The helical face of COP9 signalosome subunit 2 poses a mixed chemical problem. Aromatic and aliphatic side chains lie among acidic and basic ones, so a binder has to cover greasy surface without stranding the neighboring charges away from water. Here the binder is an antibody Fv.

Target sequence: MYTEQKNNKALKKLYEQAQQAIQSKSAIPHPLILGVIRECGGKMHLREGQFDRAHTDFFEAFKNYDESGSPRRITCLKYLVLANMLIRMNKKLLR

Starting design: VH: DVQLQESGPSLVKPSQTLSLTCSVTGDSIALDPWSWIRKFPGNRLEYMGYVFPERGTGYNPSLKSRISITRDTSKNQYYLDLNSVTTEDTATYYCANIFLDYWGQGTLVTVSA VL: DIVLTQSPATLSVTPGNSVSLSCRASQSILSYLHWYQQKSHESPRLLIKAASTRLSGIPSRFSGSGSGTDFTLSINSVETEDFGMYFCQQDFSSPTTFGGGTKLEIK

Predicted structure:
Amino acid sequence: MYTEQKNNKALKKLYEQAQQAIQSKSAIPHPLILGVIRECGGKMHLREGQFDRAHTDFFEAFKNYDESGSPRRITCLKYLVLANMLIRMNKKLLR
Amino acid sequence: DVQLQESGPSLVKPSQTLSLTCSVTGDSIALDPWSWIRKFPGNRLEYMGYVFPERGTGYNPSLKSRISITRDTSKNQYYLDLNSVTTEDTATYYCANIFLDYWGQGTLVTVSA
Amino acid sequence: DIVLTQSPATLSVTPGNSVSLSCRASQSILSYLHWYQQKSHESPRLLIKAASTRLSGIPSRFSGSGSGTDFTLSINSVETEDFGMYFCQQDFSSPTTFGGGTKLEIK
Repeated sequence: MYTEQKNNKALKKLYEQAQQAIQSKSAIPHPLILGVIRECGGKMHLREGQFDRAHTDFFEAFKNYDESGSPRRITCLKYLVLANMLIRMNKKLLR
Repeated sequence: DVQLQESGPSLVKPSQTLSLTCSVTGDSIALDPWSWIRKFPGNRLEYMGYVFPERGTGYNPSLKSRISITRDTSKNQYYLDLNSVTTEDTATYYCANIFLDYWGQGTLVTVSA
Repeated sequence: DIVLTQSPATLSVTPGNSVSLSCRASQSILSYLHWYQQKSHESPRLLIKAASTRLSGIPSRFSGSGSGTDFTLSINSVETEDFGMYFCQQDFSSPTTFGGGTKLEIK
């Protein structure tokens, strides 16, 4: 429990720092690096219940990992499917 | 119960574009990536590519100049276009989900003069 | 591209006997190896994912093992409905590739 909460705070800081570094530079990072950043963002948004934002992050992570040929793309697909399921469940609850 | 069904012509002439439709029932295609695979005579399987929401596609490099995979969410369909076909494109074409655990029944397309 | 080599190309067996099918990868794919069955005039059916995880509804006589480069699909006490083609597939590296298949036929 404590370790999981501490890891999420660290993940959020890393995500924000990476986004700021990208914005301050004119160059686009390597796809593998972009994949890691978006995967981290996806996990953060998923834990915070922002399922639409998590879906976008995992989609971008998958695309970047697929371009670099990384098996991490498979993990991102599983998270993408989870985010889709949570989006659908959220819509049903609002009705 | 997700079901996929391929449709399109069974005969295409060389140099033409092979165009197929995958109709999906039992689930929406809006948020998931969807795949095309083909099986050549002699049992060789080839992953062709996928289509993702918002212009996300990934194509096998062997096909990159000839392939286009698109979708129409309102019809719950996605499509394969393969340009400039030759007799070597004769195969059974399958649509499938991205994990390759749900497959259509397949449609044989013959490329012949 | 990662090449998957399946052997033997054809395996003849009397129902009730057990068999093992081999899939060898051209480089390590960890456990990113999946097994499919395809009978005549049917689409492929996923049996085993991630080298050893049997899907729901797949008979317990099917099992998968291996990691790295060498993988095995085992069928204990083959039944008549098991005859057909068997393919391995990797998704460790893009593009996804398939093995050439093993035909399981009645002896």

Every structure and binding effect described here is computed, not measured. Binder residues carry H: or L: for the heavy or light chain and are numbered sequentially along each chain; target residues have no prefix. The starting design serves as the current lead until another outranks it.

The first design is H:F52S + L:T96W. In CDR-H2, H:F52 rests against F59, F62 and L80, while L:T96 in CDR-L3 only grazes R73. With these mutations, the binder likely ranks far below the current lead. No reliable binding pose emerges. Serine may leave the hydrophobic patch uncovered, or tryptophan may crowd the interface, but the two effects cannot be separated.

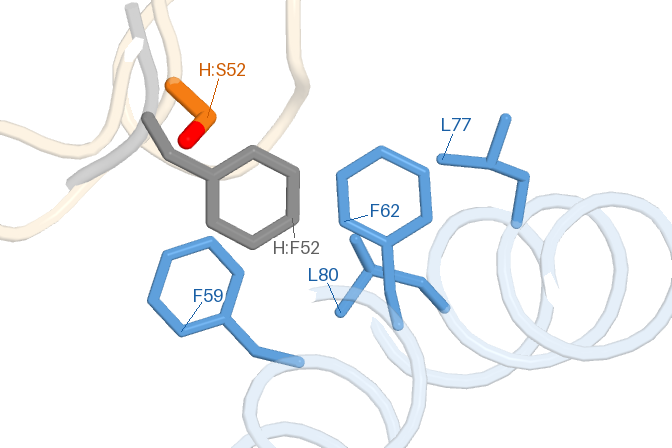
H:F52S beside F59, F62, L77 and L80, with the old side chain gray, the new one orange and target residues blue. In every panel, a dashed line is a polar contact in that particular model; some don't hold up in repeat predictions, and the text doesn't count them.

Next comes H:L31G in CDR-H1, where leucine lies against N84 and its backbone hydrogen-bonds to H55 and N84. The predicted interface is better than that of the current lead, and the mutation is carried forward. Glycine keeps the backbone bond to H55. New hydrogen bonds join the H:A30 backbone to N84, H:R55 to H55, and the L:S93 backbone to R73. Removing the side chain probably lets the loop settle more comfortably against the helices.

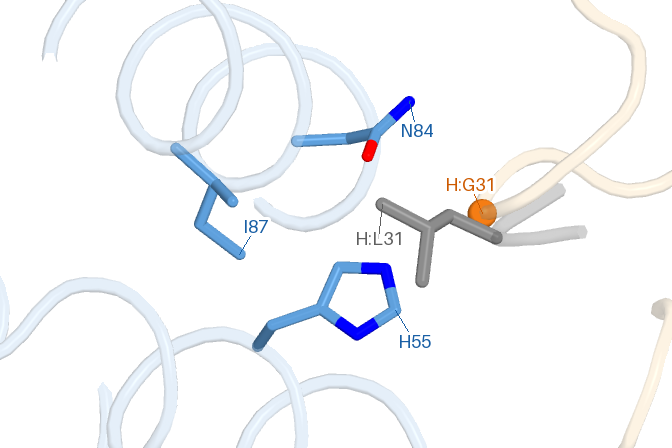
H:L31G near H55, N84 and I87.

H:Y50S + L:D91L changes both chains. H:Y50 touches F62 and hydrogen-bonds to D66, while L:D91 contacts I74 and bonds to R73 through its backbone. The pair is predicted to be strongly affinity-reducing. Its placement on the target is uncertain. Losing the ring over F62 could be responsible, as could losing an acid near R73.

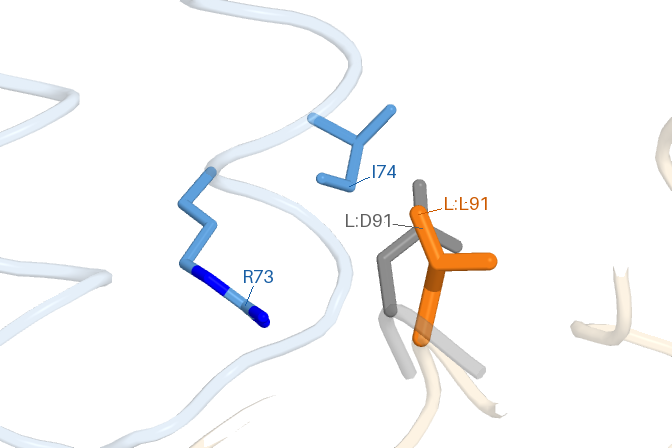
L:D91L laid onto the earlier design's pose, with R73 and I74.

H:Y50W + L:S94N replaces the same tyrosine, together with a CDR-L3 serine that hydrogen-bonds to D66 and R73. The binder is expected to rank above the current lead, so both mutations stay. Tryptophan still covers F62 but gives up the bond to D66. Asparagine keeps both of serine's partners, adds a bond to the D66 backbone and leans against R73. Elsewhere, H:D32 gains a salt bridge with R88, and L:S93 loses its bond to R73. A broad ring and a richer polar network may complement each other, though neither mutation is tested alone.

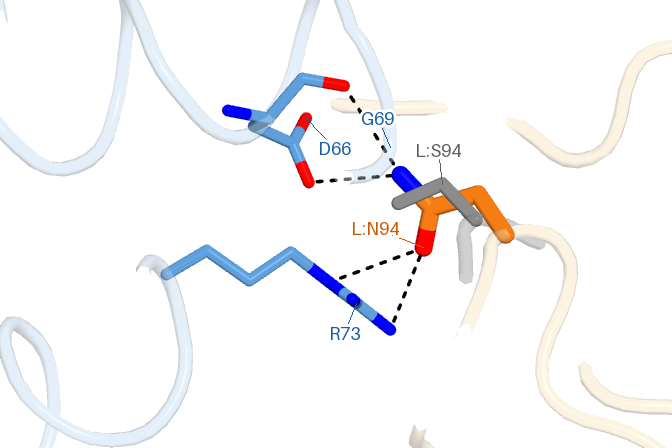
L:S94N with D66, G69 and R73.

H:F99V + L:N94F alters that asparagine, with its bonds to D66 and R73, and a CDR-H3 phenylalanine nestled against L77, K78 and V81. The modelled interface is far worse than that of the current lead. No convincing complex forms. Valine has less reach than the ring it replaces, and a phenylalanine side chain cannot supply asparagine's hydrogen bonds, so either change could be at fault.

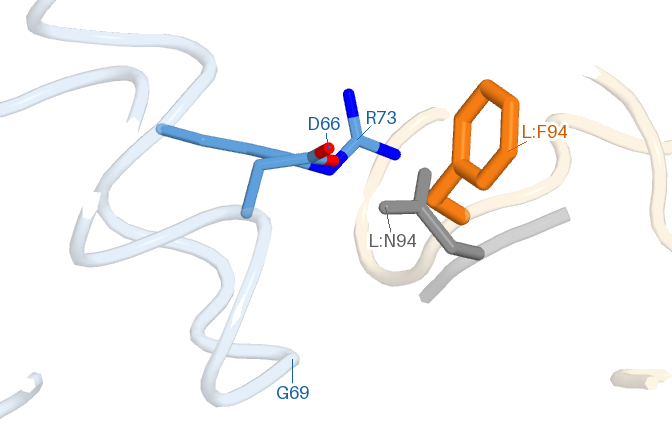
L:N94F with D66, G69 and R73.

H:F99Y + L:D91K adds a hydroxyl to the ring facing L77, K78 and V81, and reverses a charge beside R73 and I74. Predicted affinity falls sharply. The binder finds no dependable pose. Lysine might be repelled by R73, but the hydroxyl is also a suspect.

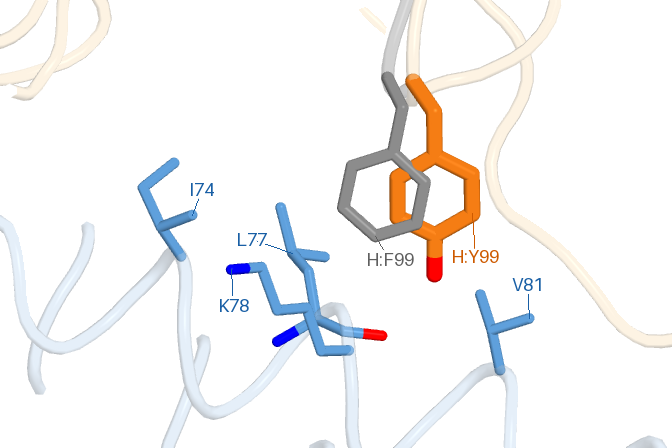
H:F99Y laid onto the earlier design's pose, with I74, L77, K78 and V81.

H:F99E exchanges the same ring for an acid, at a site offering both hydrocarbon and the positive charge of K78. With this mutation, the binder likely ranks far below the current lead. Glutamate merely brushes V81 and forms no salt bridge with K78. This patch seems to need nonpolar cover: a nearby lysine does not automatically call for an acid.

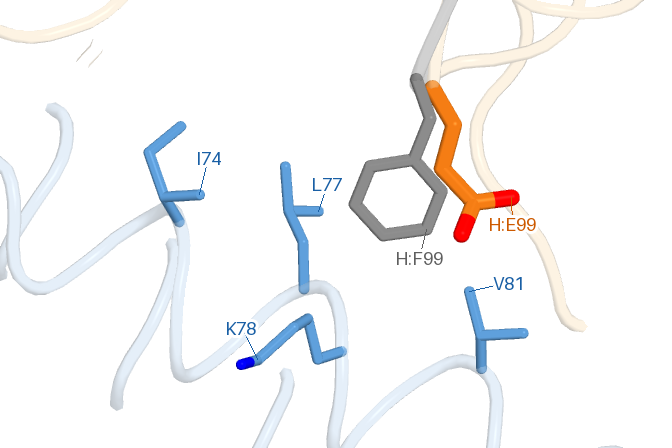
H:F99E among I74, L77, K78 and V81.

H:F99Y now appears alone, again replacing the contact with L77, K78 and V81. Its computed interface is much poorer than that of the current lead. The pose is unresolved, so the hydroxyl is enough to upset the prediction without L:D91K. Perhaps the ring tip points into a spot where a polar group finds no partner.

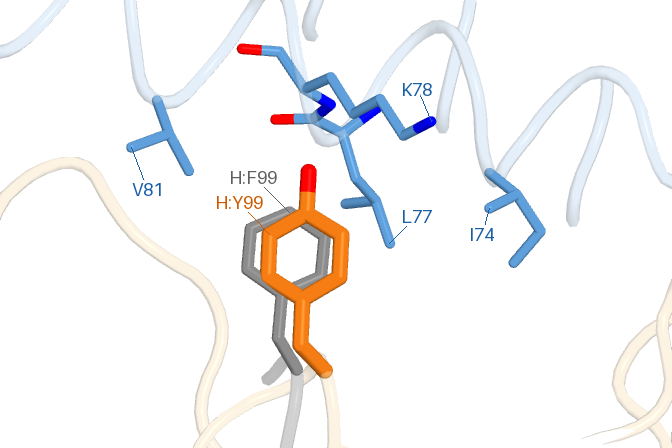
H:F99Y among I74, L77, K78 and V81.

H:D27E + H:F99W enlarges that ring and lengthens a CDR-H1 acid that forms a salt bridge with R88. The design is predicted to be affinity-reducing. Tryptophan retains L77, K78 and V81, and H:P33 gains contact with L77, but glutamate hardly reaches R88. The loss is milder than with the other H:F99 replacements, suggesting that a largely nonpolar ring is better tolerated. The cost could come from its bulk or from the broken salt bridge.

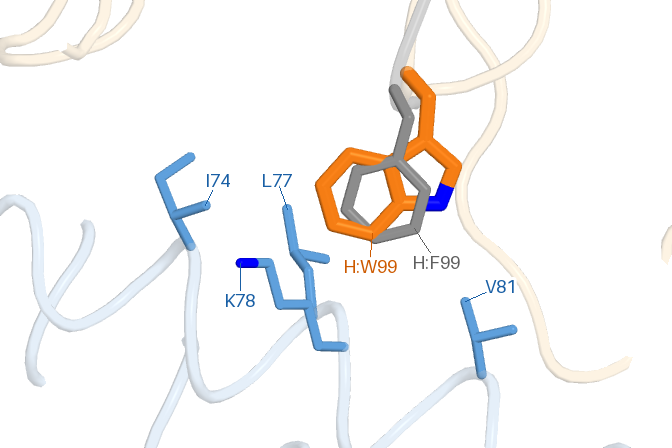
H:F99W among I74, L77, K78 and V81.

H:G31L + L:Y32F restores leucine where the glycine backbone bonds to H55, and removes the hydroxyl from a CDR-L1 ring lying on P71 and I74. The binder is expected to rank far below the current lead. Leucine keeps the backbone bond and touches H55 and N84, while phenylalanine preserves both ring contacts. The salt bridge from H:D32 to R88 disappears. Leucine may disturb the loop, although these contacts do not readily explain so large a drop.

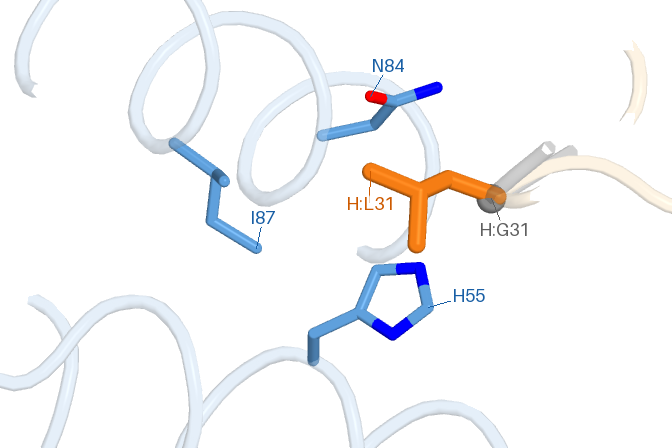
H:G31L near H55, N84 and I87.

H:D27N + H:G31L combines the same reversion beside H55 with neutralizing the acid paired to R88. The predicted interface is worse than that of the current lead. Asparagine holds R88 by a hydrogen bond, leucine contacts H55, N84 and I87, and H:R55 meets T56. The extra packing apparently fails to repay the lost charge pair or the lost freedom of glycine.

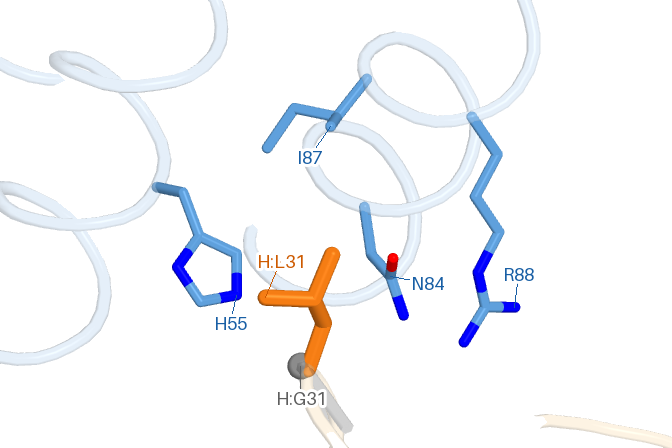
H:G31L near H55, N84, I87 and R88.

H:F52W expands a ring that, in the current lead, sits against H55, F59 and L80. The computed effect is a large loss of affinity. The binder can no longer be placed with confidence. This site probably fits a phenyl ring closely, so being aromatic is not sufficient.

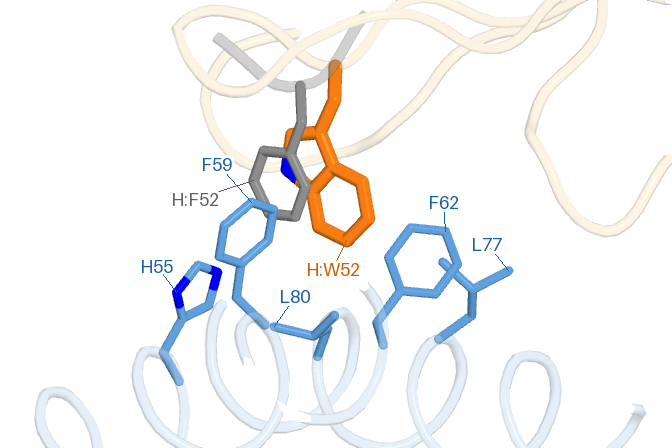
H:F52W beside H55, F59, F62, L77 and L80.

H:G31L + L:N94S reverts both the glycine bonded to H55 and the asparagine engaging D66 and R73. With this pair, the binder likely ranks far below the current lead. Leucine touches H55 and N84 and bonds to both through its backbone. Serine still bonds to D66 and R73, but loses the D66 backbone bond and the packing against R73. H:W50 gains contact with F59 and a bond to D66, and H:P33 reaches L77, while H:D32 loses its salt bridge with R88. H:Y50W, the only mutation remaining, appears unable to sustain the earlier gains alone.

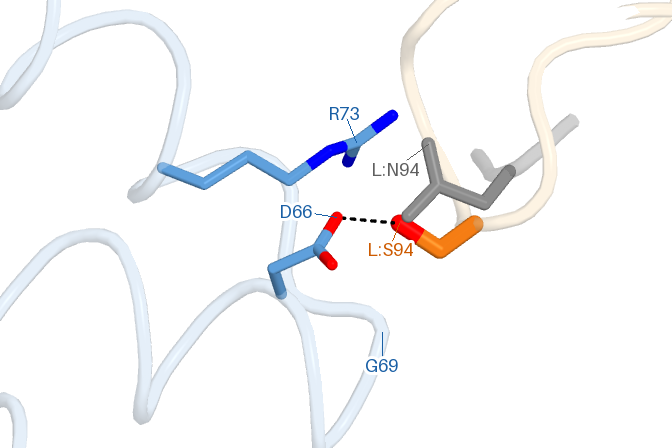
L:N94S with D66, G69 and R73.

H:F52K puts a flexible cation in place of the ring contacting H55, F59 and L80. The modelled interface is far worse than that of the current lead. No trustworthy pose results, plausibly because lysine lacks the ring's shape and brings a charge into a mostly nonpolar site.

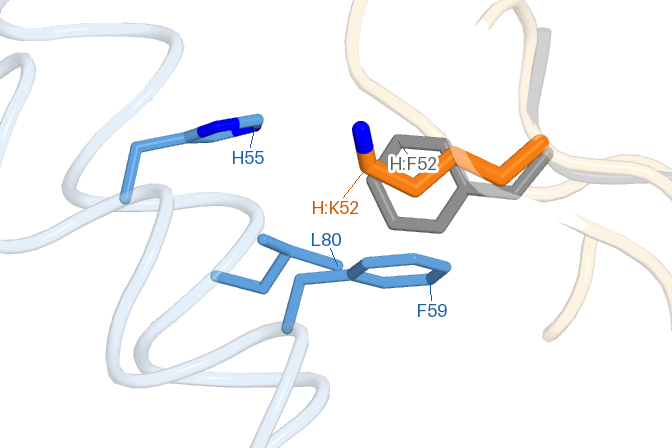
H:F52K beside H55, F59 and L80.

H:D27F + H:P53S + H:G56D replaces the acid paired with R88 and two CDR-H2 residues that make no lasting target contact. The combination is predicted to be affinity-enhancing and becomes the current lead. H:F27 lies against R88, H:S53 stays out of steady contact, and H:D56 touches F59 and forms a salt bridge with K63. H:P33 now meets L80 and H:W50 meets F59, while H:D32 loses its salt bridge with R88 and H:R55 its bonds to H55 and T56. Engaging K63 is a plausible source of the gain, but no single mutation can take the credit.

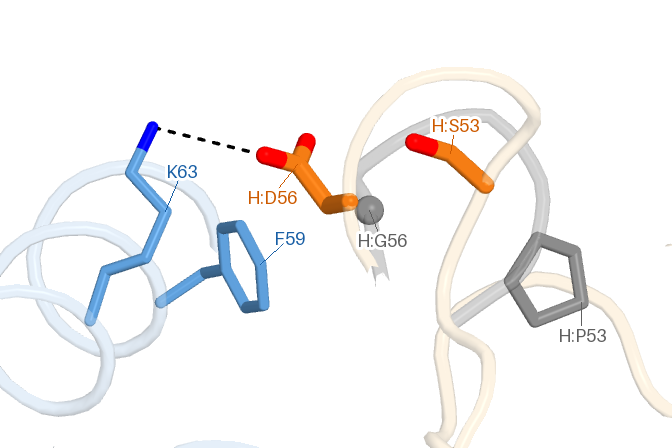
H:G56D and H:P53S with F59 and K63.

This design is the best overall, carrying H:D27F + H:L31G + H:Y50W + H:P53S + H:G56D + L:S94N. It is predicted to rank far above the starting design, with moderate confidence in its modelled interface.

Final design: VH: DVQLQESGPSLVKPSQTLSLTCSVTGFSIAGDPWSWIRKFPGNRLEYMGWVFSERDTGYNPSLKSRISITRDTSKNQYYLDLNSVTTEDTATYYCANIFLDYWGQGTLVTVSA VL: DIVLTQSPATLSVTPGNSVSLSCRASQSILSYLHWYQQKSHESPRLLIKAASTRLSGIPSRFSGSGSGTDFTLSINSVETEDFGMYFCQQDFSNPTTFGGGTKLEIK

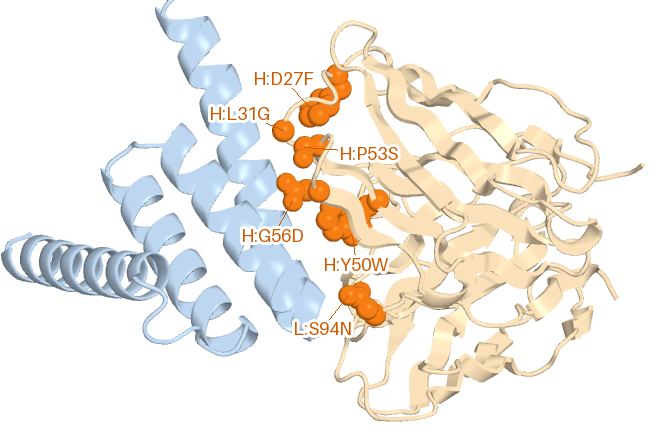
The whole final complex, with the target pale blue, the binder pale orange and side chains that differ from the start as orange spheres.

The predictions favor a closely fitted aromatic center: phenylalanine at H:52 against H55 and F59, phenylalanine at H:99 against L77, K78 and V81, and a broad ring such as H:W50 over F59 and F62. H:I98 on L77, H:P33 on L80, and L:Y32 and L:F92 around P71 extend this cover. Around it, they favor glycine at H:31, with the CDR-H1 backbone bonding to H55, N84 and R88. The best design also offers L:N94 to D66 and R73, the backbones of L:D91 and L:F92 to R73, an acid at H:56 to K63, and a ring at H:27 to R88, though these contributions are not isolated. The predictions argue against shrinking, enlarging or charging H:F52, adding a hydroxyl or an acid at H:99, and restoring leucine at H:31, even where it adds contacts.